# Fitting an antibody to a RelE/ParE family toxin

A phenylalanine on a strand is the only aromatic residue in this binding site, which runs from the target's strands across to its helices. The target is a type II toxin-antitoxin system RelE/ParE family toxin from Cloacibacterium, and the binder is an antibody Fv.

Target sequence: MKIQLSSIAKNDILLYARKYKSDDSSLGQKFLEEIKLKAIQISENPEQSEIIYENIRIIALDSFPINLHYTFEKETETIFITAVFKKNIAPK

Starting antibody: VH: QVQLVQSGAEVKKPGASVKVSCKGSGYPFKYYYIHWVRQAPGQRLEWIGEIRPSNGRAKYNQKFKGRVTLTVDISASTAYMELSSLRSEDTAVYYCARGPLIDLFGMEEIWGQGTLVTVSS VL: DVVMTQSPLSLPVTPGEPASISCRSSQSILNGHYVIQLNWYLQKPGQSPQLLIYGASKRDSGVPDRFSGSGSGTDFTLKISRVEAEDVGVYYCMQDYSSTPTFGQGTKVEIK

Structure prediction before any mutation:
């Protein structure tokens, strides 16, 4: 199973990681680690998330207000992370 | 330092089995695929298979189906390749290589030093 | 399996001059997201292979900018703008598009 990212998604992930690091030096690393863990989860069950729009599936991070948008191409066993969006949620 | 360190050279007779180890250090082992590739003397590189350490699932080149088994020991950060029913044409240098599950920071590809397996009667 | 064919198989070069290596695939290796899954490796004498180029044209971290890759579909090229003595070895292309990655025959680059 191959996992690829769009250039936009890569840049946004790195930008979020830098922003979290500025809040707490350990949060940037924890964010990147959770991205990698979520990618593993997607690769193990890519069709668990329902299609929202035009083959796009969404999965949320557990500890961060971030959604990953991805497609799954079954014939090539390829997951493509198309975008990364912050959830529209104010801090509690 | 990120590195993959493989077990030492092996000399085997036809029909025997060999188990090559590949120990990863300096990185979170379960987040990366381990690929196995071999190179017979004077020949091209040949992909054997890959294993995902997080769940132990492997994928194999059909050429080796039934003769190769890939496994991992997460607690030891070590991957293993076992090749059975050895033939003289299995004489090669066997490499392990780390590949990323996700291409966030490029390919992050690292190769072990190689393990020479010699099959002779 | 996708067959990868390199030319030339032997490439004697003079230091400071350019070098060019061709690689052709038996079928297209472009996926539905227009990602080309072609890598170039250098295996220096007595060493493990090292990744130079991925995605047909992207240099891996630490690879000098004298190395460049190009191509699409089935026809790919690695160029070295000015060959240095440390560039000797065998160059391999590899496709990672199909379920079984396959390598080219190798191109031996040596100083004449």
């Amino acid at each position: 199973m191959k996992i690829q990212l769009s250039s936009i998604a890569k840049n946004d992930i790195l930008l979020y990681a830098r922003k979290y690091k500025s809040d707490d030096s350990s949060l940037g690393q924890k964010f990147l680690e959770e991205i990698k863990l979520k990618a593993i989860q997607i690769s193990e069950n890519p069709e668990q998330s329902e299609i929202i729009y035009e083959n796009i599936r969404i999965i949320a991070l557990d500890s961060f207000p971030i959604n990953l948008h991805y497609t799954f191409e079954k014939e090539t066993e390829t997951i493509f992370i198309t975008a990364v969006f912050k959830k529209n949620i104010a801090p509690k | 330092q990120v590195q993959l360190v493989q077990s030492g050279a092996e000399v085997k007779k036809p029909g025997a089995s060999v188990k090559v180890s590949c120990k990863g250090s300096g990185y979170p082992f379960k987040y990366y695929y381990i690929h196995w590739v071999r190179q017979a003397p004077g020949q091209r590189l040949e992909w054997i298979g890959e294993i995902r350490p997080s769940n132990g699932r492997a994928k194999y080149n059909q050429k080796f189906k039934g003769r190769v088994t890939l496994t991992v020991d997460i607690s030891a950060s070590t991957a293993y390749m076992e090749l059975s029913s050895l033939r003289s044409e299995d004489t090669a240098v066997y490499y392990c290589a780390r590949g990323p599950l996700i291409d966030l920071f490029g390919m992050e590809e690292i190769w072990g030093q190689g393990t020479l397996v010699t099959v002779s009667s | 399996d996708v067959v990868m064919t390199q030319s030339p198989l032997s490439l004697p070069v003079t230091p400071g001059e350019p070098a060019s290596i061709s690689c052709r695939s038996s079928q297209s290796i472009l996926n539905g997201h227009y990602v080309i899954q072609l890598n170039w490796y250098l295996q220096k004498p007595g060493q493990s292979p090292q990744l130079l180029i991925y995605g047909a044209s992207k240099r891996d971290s630490g690879v000098p900018d004298r190395f460049s890759g190009s191509g699409s579909g089935t026809d790919f090229t690695l160029k070295i703008s000015r060959v240095e003595a440390e560039d000797v070895g065998v160059y391999y292309c590899m496709q990672d598009y199909s379920s079984t990655p396959t390598f080219g025959q190798g191109t031996k680059v040596e100083i004449k």

Numbering is sequential along each chain and follows no antibody scheme. All structures and changes in binding here come from computation, with nothing measured. Each candidate is built on, and compared with, the best design so far, called the baseline.

## The CDR1 loops

At the start, light-chain CDR1 lies against target Q4 and F80, while heavy-chain CDR1 meets the helix carrying target E33, L37 and I40. Heavy-chain CDR3 reaches hydrophobic residues on the target's first strand and its helices.

Candidate 1. What follows from heavy-chain K to H at position 30, with light-chain H to F at position 33 and V to N at position 35?

Result: A predicted loss, and the baseline stays. Light-chain H33 hydrogen-bonds to target T71 and E73, which phenylalanine cannot do, and light-chain V35 rests on target Q4. The candidate has no reliably modelled complex, so blaming the missing bonds is only a guess.

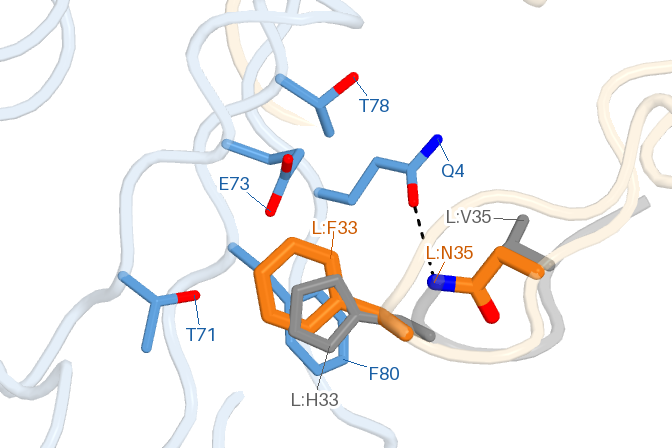
Light-chain H to F at position 33 and V to N at position 35, with old side chains gray, new ones orange, and target residues including Q4, T71, E73 and F80 blue. In every panel, a dashed line is a polar contact in that particular model; only those that persist from model to model count as bonds in the text.

Candidate 2. How does the antibody fare with heavy-chain Y to V at position 31 and F to Y at position 105, plus light-chain G to D at position 32?

Result: The prediction is a loss, with no settled placement on the target. Valine may be too short to replace heavy-chain Y31 against target L37 and I40. The new tyrosine would also bring a hydroxyl toward hydrophobic target L14 and L32, and the aspartate a like charge toward target E73.

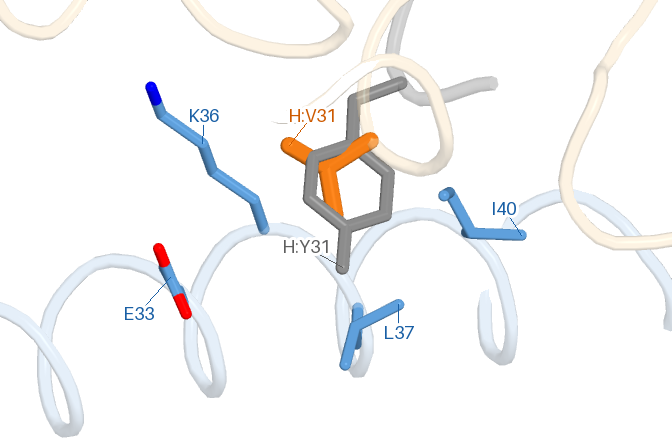
Heavy-chain Y to V at position 31, beside target E33, K36, L37 and I40.

Candidate 3. What about heavy-chain Y to F at position 31, with light-chain I to L at position 29 and G to S at position 32?

Result: A predicted gain makes this the baseline. Heavy-chain F31 gives up the hydrogen bond to target E33 but lies against K36 as well as L37 and I40, suggesting that the ring matters more than the hydroxyl. Light-chain position 29 still lacks a lasting contact, and position 32 still only brushes target E73. The mutations' separate shares are unknown.

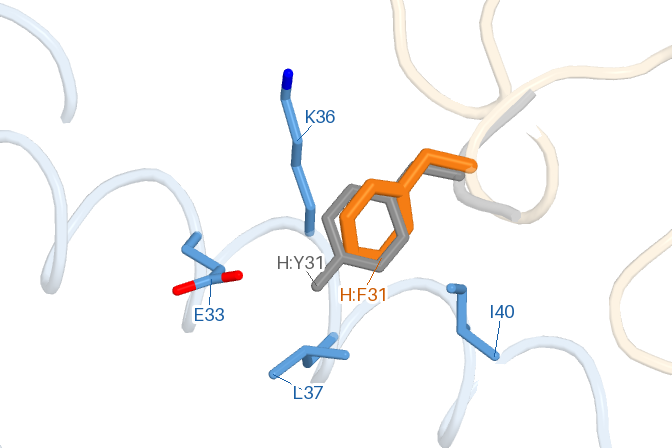
Heavy-chain Y to F at position 31, beside target E33, K36, L37 and I40.

## The target's N-terminus and helices

Candidate 4. What comes of heavy-chain Y to F at position 33 and L to I at position 104, with light-chain S to I at position 98?

Result: Predicted binding holds about level, and the baseline stands. Hydrogen bonds to target M1 and K2 disappear. Heavy-chain L104 contacts target L5, K10, I13 and L14, whereas isoleucine keeps only L14. Heavy-chain I102 picks up target A39, but the contacts hardly explain why so little changes.

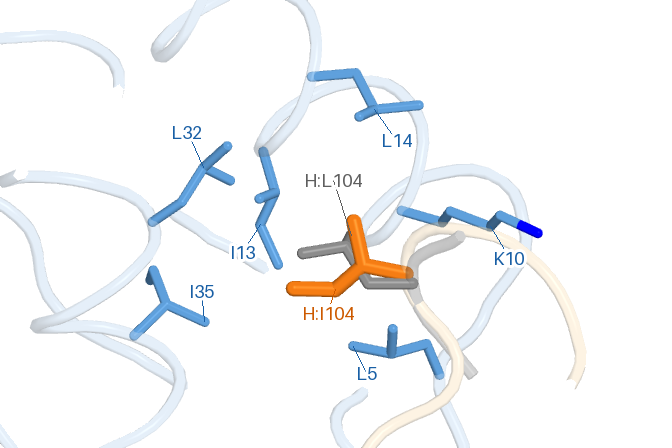
Heavy-chain L to I at position 104, among target L5, K10, I13 and L14.

Candidate 5. What is the effect of heavy-chain K to I at position 30 and R to L at position 52, with light-chain P to Y at position 101?

Result: All three carry forward on a predicted gain. Heavy-chain L52 loses arginine's hydrogen bond to target S43, and each new side chain only grazes the target. Elsewhere, heavy-chain L101 settles against target I3 and light-chain Y97 against target T76, so the benefit may be indirect.

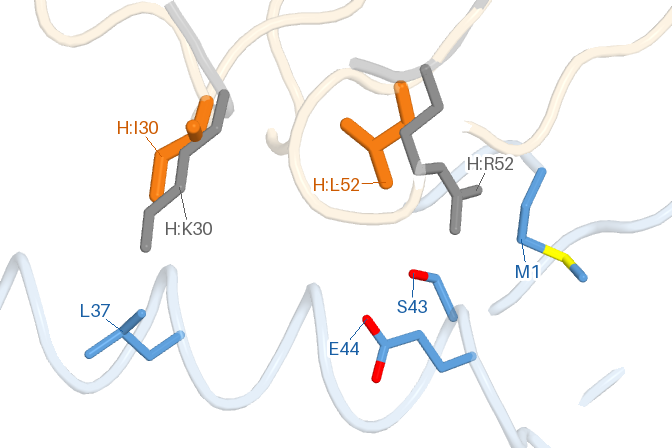
Heavy-chain R to L at position 52 and K to I at position 30, with target M1, L37, S43 and E44.

Candidate 6. What happens with heavy-chain R to K at position 57, plus light-chain V to F at position 35 and S to L at position 98?

Result: This set brings a predicted gain and joins the baseline. Light-chain F35 presses on target Q4 and F80, which valine scarcely reaches, and light-chain N31 now meets F80 too. Heavy-chain K57 loses a hydrogen bond to the backbone of target E44, while light-chain L98 just skims target K2. Better coverage of the strands by the larger ring is a plausible cause, though not an isolated one.

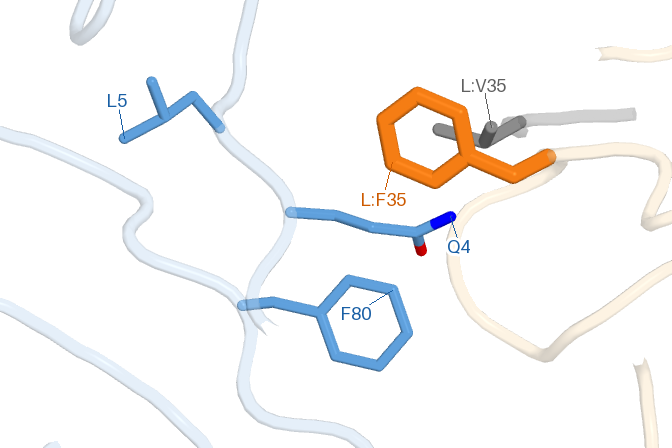
Light-chain V to F at position 35, near target Q4, L5 and F80.

## The strand face and the neighbouring hydrophobic patch

Candidate 7. What does light-chain N to S at position 31 do alone?

Result: It produces a predicted loss. Asparagine hydrogen-bonds to target Q4 and leans on F80, while serine keeps only a faint contact with Q4. Serine is polar too, but probably too short for both jobs.

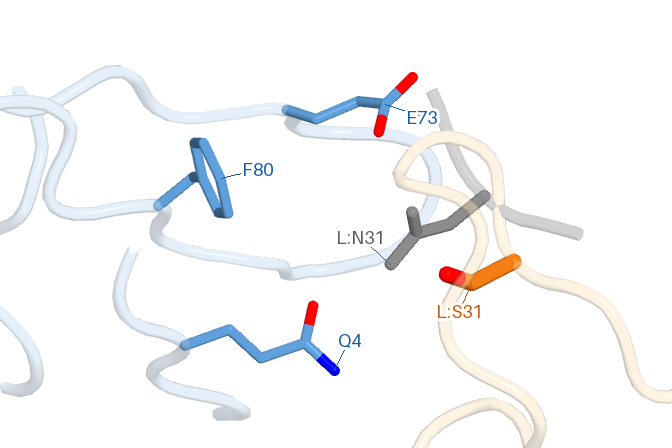
Light-chain N to S at position 31, near target Q4, E73 and F80.

Candidate 8. How does heavy-chain L to R at position 101 turn out?

Result: The predicted loss is large. Leucine nestles against target I3, A39 and I40, whereas arginine merely grazes I3. New contacts from heavy-chain S54 and I102 do not compensate. A long, charged side chain appears ill suited to this hydrophobic patch, where burial would strip away its water.

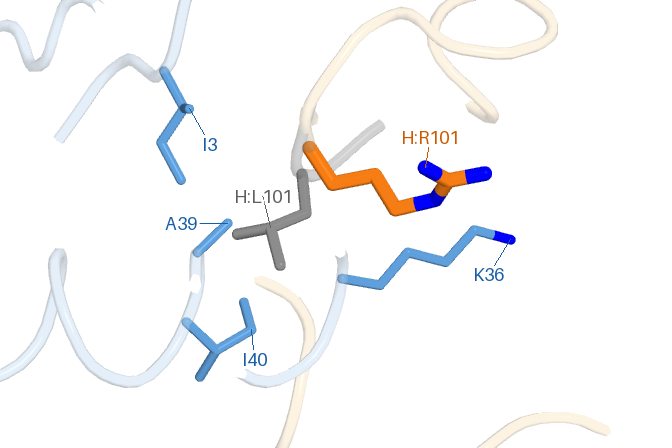
Heavy-chain L to R at position 101, among target I3, K36, A39 and I40.

Candidate 9. What if heavy-chain L to Y at position 101 and I to R at position 102 accompany light-chain F to M at position 35?

Result: A large predicted loss follows, with no dependable bound structure. Both original heavy-chain residues contact target I3, so added bulk and charge may disrupt that patch. The light-chain ring over target Q4 and F80 is also gone, and these causes cannot be separated.

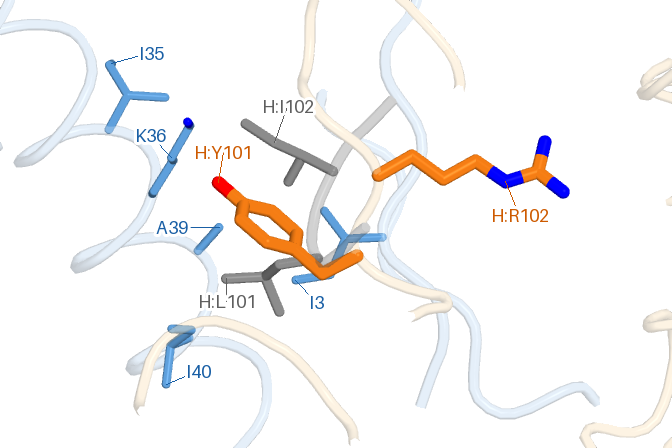
Heavy-chain L to Y at position 101 and I to R at position 102, with target I3, K36, A39 and I40.

Candidate 10. Where does heavy-chain D to K at position 103 lead, together with light-chain F to N at position 35 and Q to R at position 37?

Result: To a large predicted loss. Heavy-chain position 103 loses its backbone hydrogen bond to target K10. The light-chain mutations give up the packing on target Q4 and F80 and a hydrogen bond to Q4. Added positive charge may also be unwelcome near target K2 and K10.

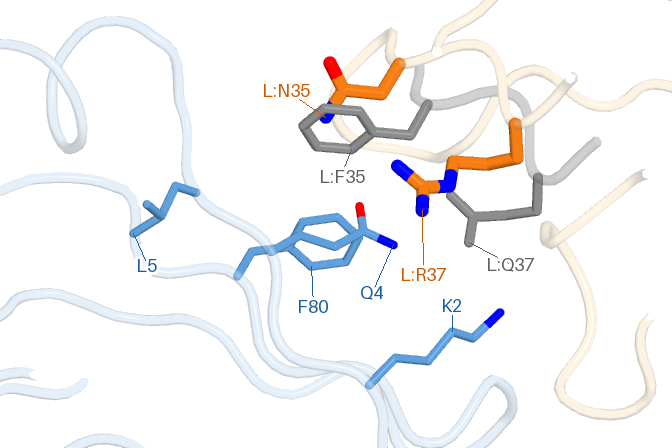
Light-chain F to N at position 35 and Q to R at position 37, with target K2, Q4, L5 and F80.

Candidate 11. What is the outcome of light-chain N to D at position 31?

Result: A loss is predicted. Aspartate keeps the hydrogen bond to target Q4 but not the contact with F80, and light-chain Q37 switches its bond from target Q4 to K2. Since the shapes are so similar, charge is the likely trouble, perhaps through nearby target E73.

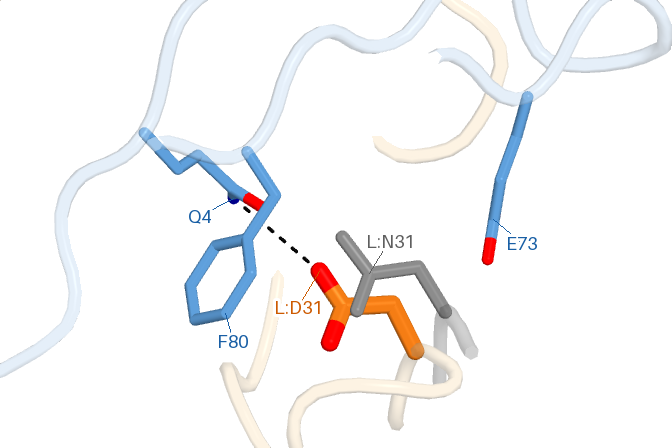
Light-chain N to D at position 31, near target Q4, E73 and F80.

## The edge around target T76

Candidate 12. How does light-chain Y to L at position 97 compare with the baseline?

Result: Essentially no predicted change, so tyrosine stays. Leucine makes a lighter contact with target T76, while light-chain D96 gains a salt bridge to target K2. The aromatic ring seems dispensable here.

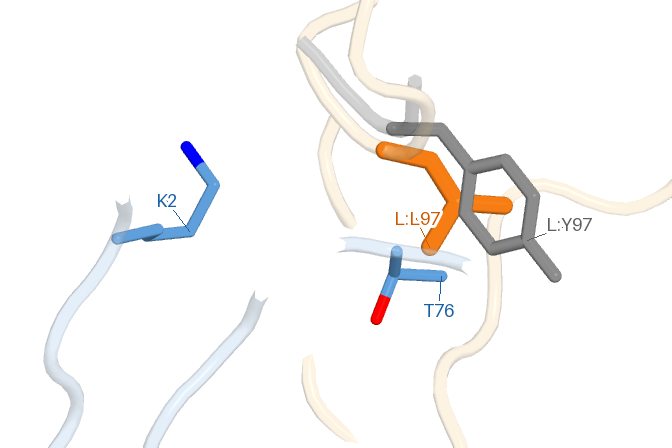
Light-chain Y to L at position 97, beside target K2 and T76.

Candidate 13. And light-chain Y to Q at position 97?

Result: Glutamine gives a predicted loss. As with leucine, contact with target T76 fades and the salt bridge forms. Light-chain D96 also loses its backbone hydrogen bond to target K2, though heavy-chain L101 gains one to target I3. The position may prefer a largely hydrophobic side chain, but the contacts leave this unsettled.

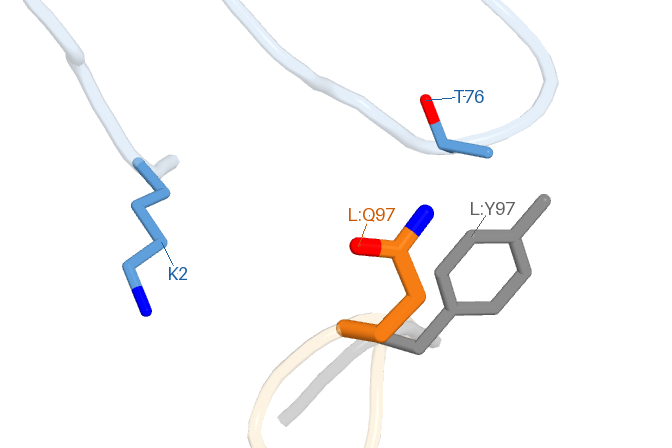
Light-chain Y to Q at position 97, beside target K2 and T76.

## From the first strand to the helix faces

Candidate 14. What results from heavy-chain L to F at position 104, with light-chain S to H at position 32 and F to Y at position 35?

Result: The combination is a predicted loss. Each new residue adds something: heavy-chain F104 reaches target L32, light-chain H32 rests against target E73, and light-chain Y35 hydrogen-bonds to the backbone of target L5. Their neighbours, however, gain some contacts and lose others, including heavy-chain L101 packing on target I3 and light-chain N31 on target F80. The extra bulk may unsettle the surrounding fit.

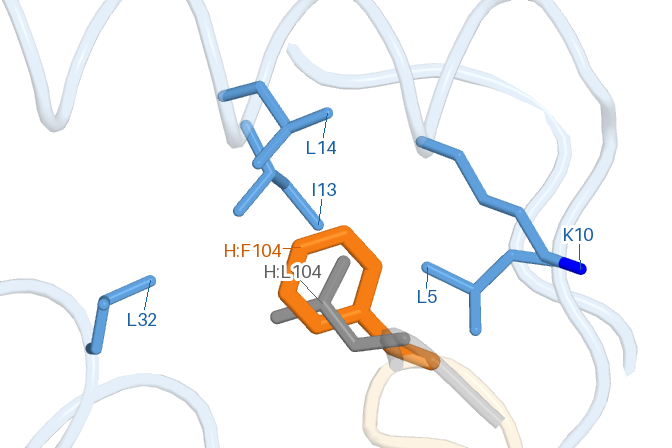
Heavy-chain L to F at position 104, among target L5, K10, I13, L14 and L32.

Candidate 15. What do heavy-chain F to Y at position 31 and Y to F at position 33 yield alongside light-chain N to E at position 31?

Result: They yield a large predicted loss, and no trustworthy complex emerges. Heavy-chain Y31 is tolerated in the starting design, as is heavy-chain F33 in candidate 4. Suspicion therefore falls on the longer, charged glutamate facing target Q4 and F80, in keeping with the other replacements of light-chain N31.

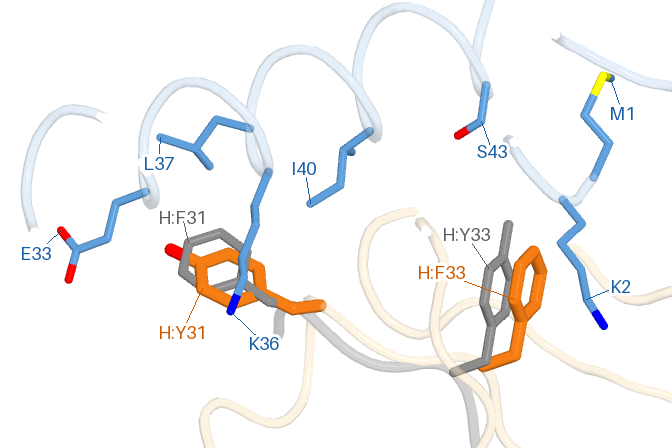
Heavy-chain F to Y at position 31 and Y to F at position 33, with target M1, E33, K36, L37 and I40.

Candidate 16. How does heavy-chain I to L at position 102 do when paired with light-chain Q to N at position 37?

Result: The pair earns a predicted gain and enters the baseline. Heavy-chain L102 extends isoleucine's contact with target I3 to L5, K36 and A39. Light-chain N37 hydrogen-bonds to target K2 as well as Q4. Salt bridges also form from heavy-chain D103 to target K10 and from light-chain D96 to target K2. Both mutations alter shape while keeping the chemistry, and either could account for the benefit.

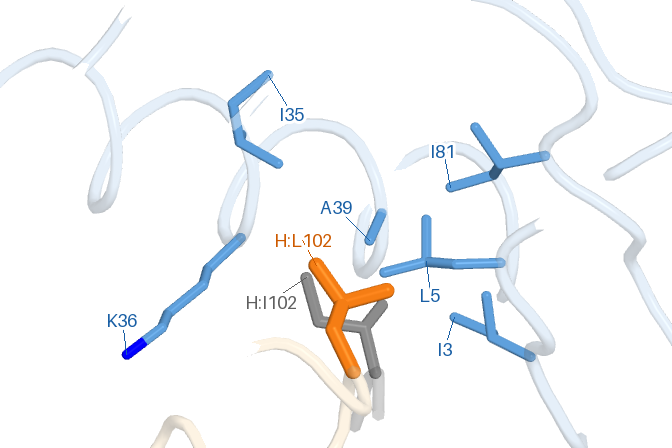
Heavy-chain I to L at position 102, among target I3, L5, K36 and A39.

Candidate 17. What does heavy-chain Y to F at position 33 do by itself?

Result: The prediction is about even, and tyrosine is retained. Removing the hydroxyl removes a hydrogen bond to the backbone of target M1, and polar contacts with target T76 and E77 lapse too. These bonds may add little because water can replace them.

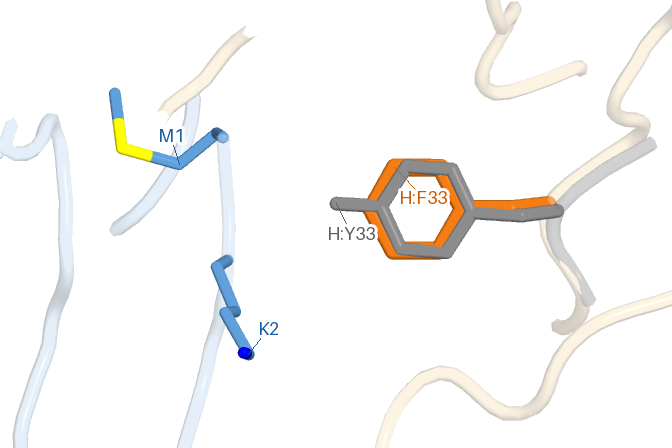
Heavy-chain Y to F at position 33, beside target M1 and K2.

Candidate 18. What follows from heavy-chain S to G at position 54?

Result: A predicted gain, and glycine is kept. It makes less contact with target I40 than serine does, but heavy-chain N55 now lies against I40 and hydrogen-bonds to its backbone, while heavy-chain K57 meets target E44. Hydrogen bonds to target E44, T71 and T76 are lost. Glycine's small size and backbone freedom may let the loop sit better on the helix.

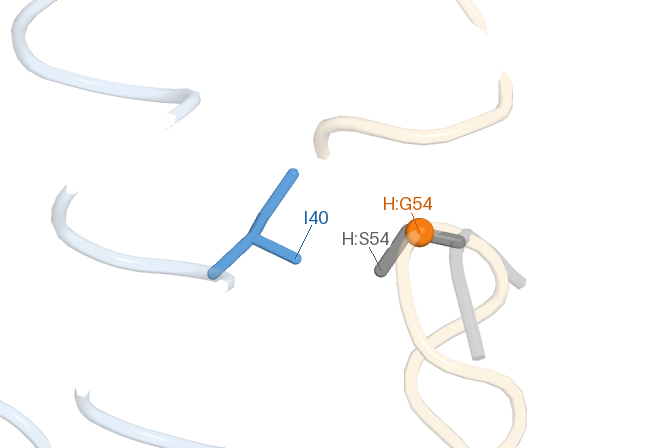
Heavy-chain S to G at position 54, beside target I40.

## The whole interface

Candidate 18 is the best design overall, with a large predicted gain over the start and a confidently modelled interface. It carries the mutations of candidates 3, 5, 6, 16 and 18.

Final antibody: VH: QVQLVQSGAEVKKPGASVKVSCKGSGYPFIFYYIHWVRQAPGQRLEWIGEILPGNGKAKYNQKFKGRVTLTVDISASTAYMELSSLRSEDTAVYYCARGPLLDLFGMEEIWGQGTLVTVSS VL: DVVMTQSPLSLPVTPGEPASISCRSSQSLLNSHYFINLNWYLQKPGQSPQLLIYGASKRDSGVPDRFSGSGSGTDFTLKISRVEAEDVGVYYCMQDYLSTYTFGQGTKVEIK

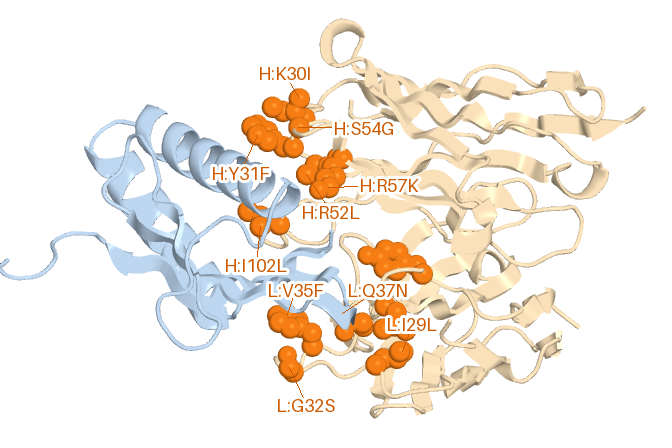
The final complex, with the target pale blue, the antibody pale orange and side chains that differ from the start as orange spheres.

The predictions favor a hydrophobic heavy-chain CDR3, with L101 and L102 against target I3, K36 and A39, L104 against target L5 and I13, and F105 against target L14 and L32. Along the helix bearing target I40, they favor glycine at heavy-chain position 54 and, as part of a group of mutations, phenylalanine at heavy-chain position 31.

On the strands, the favored design covers target Q4 and F80 with light-chain N31 and F35, a neutral amide and a ring, while light-chain N37 bonds to target K2 and Q4. Acidic light-chain D96 and heavy-chain D103 pair with target K2 and K10, respectively. The edges are more forgiving, accepting phenylalanine at heavy-chain position 33 and leucine at light-chain position 97.

Single mutations argue against arginine at heavy-chain position 101, serine or aspartate at light-chain position 31, and glutamine at light-chain position 97. Less directly, the predictions favor keeping positive charge away from the target's lysines and avoiding several added bulky groups where the fit is already close.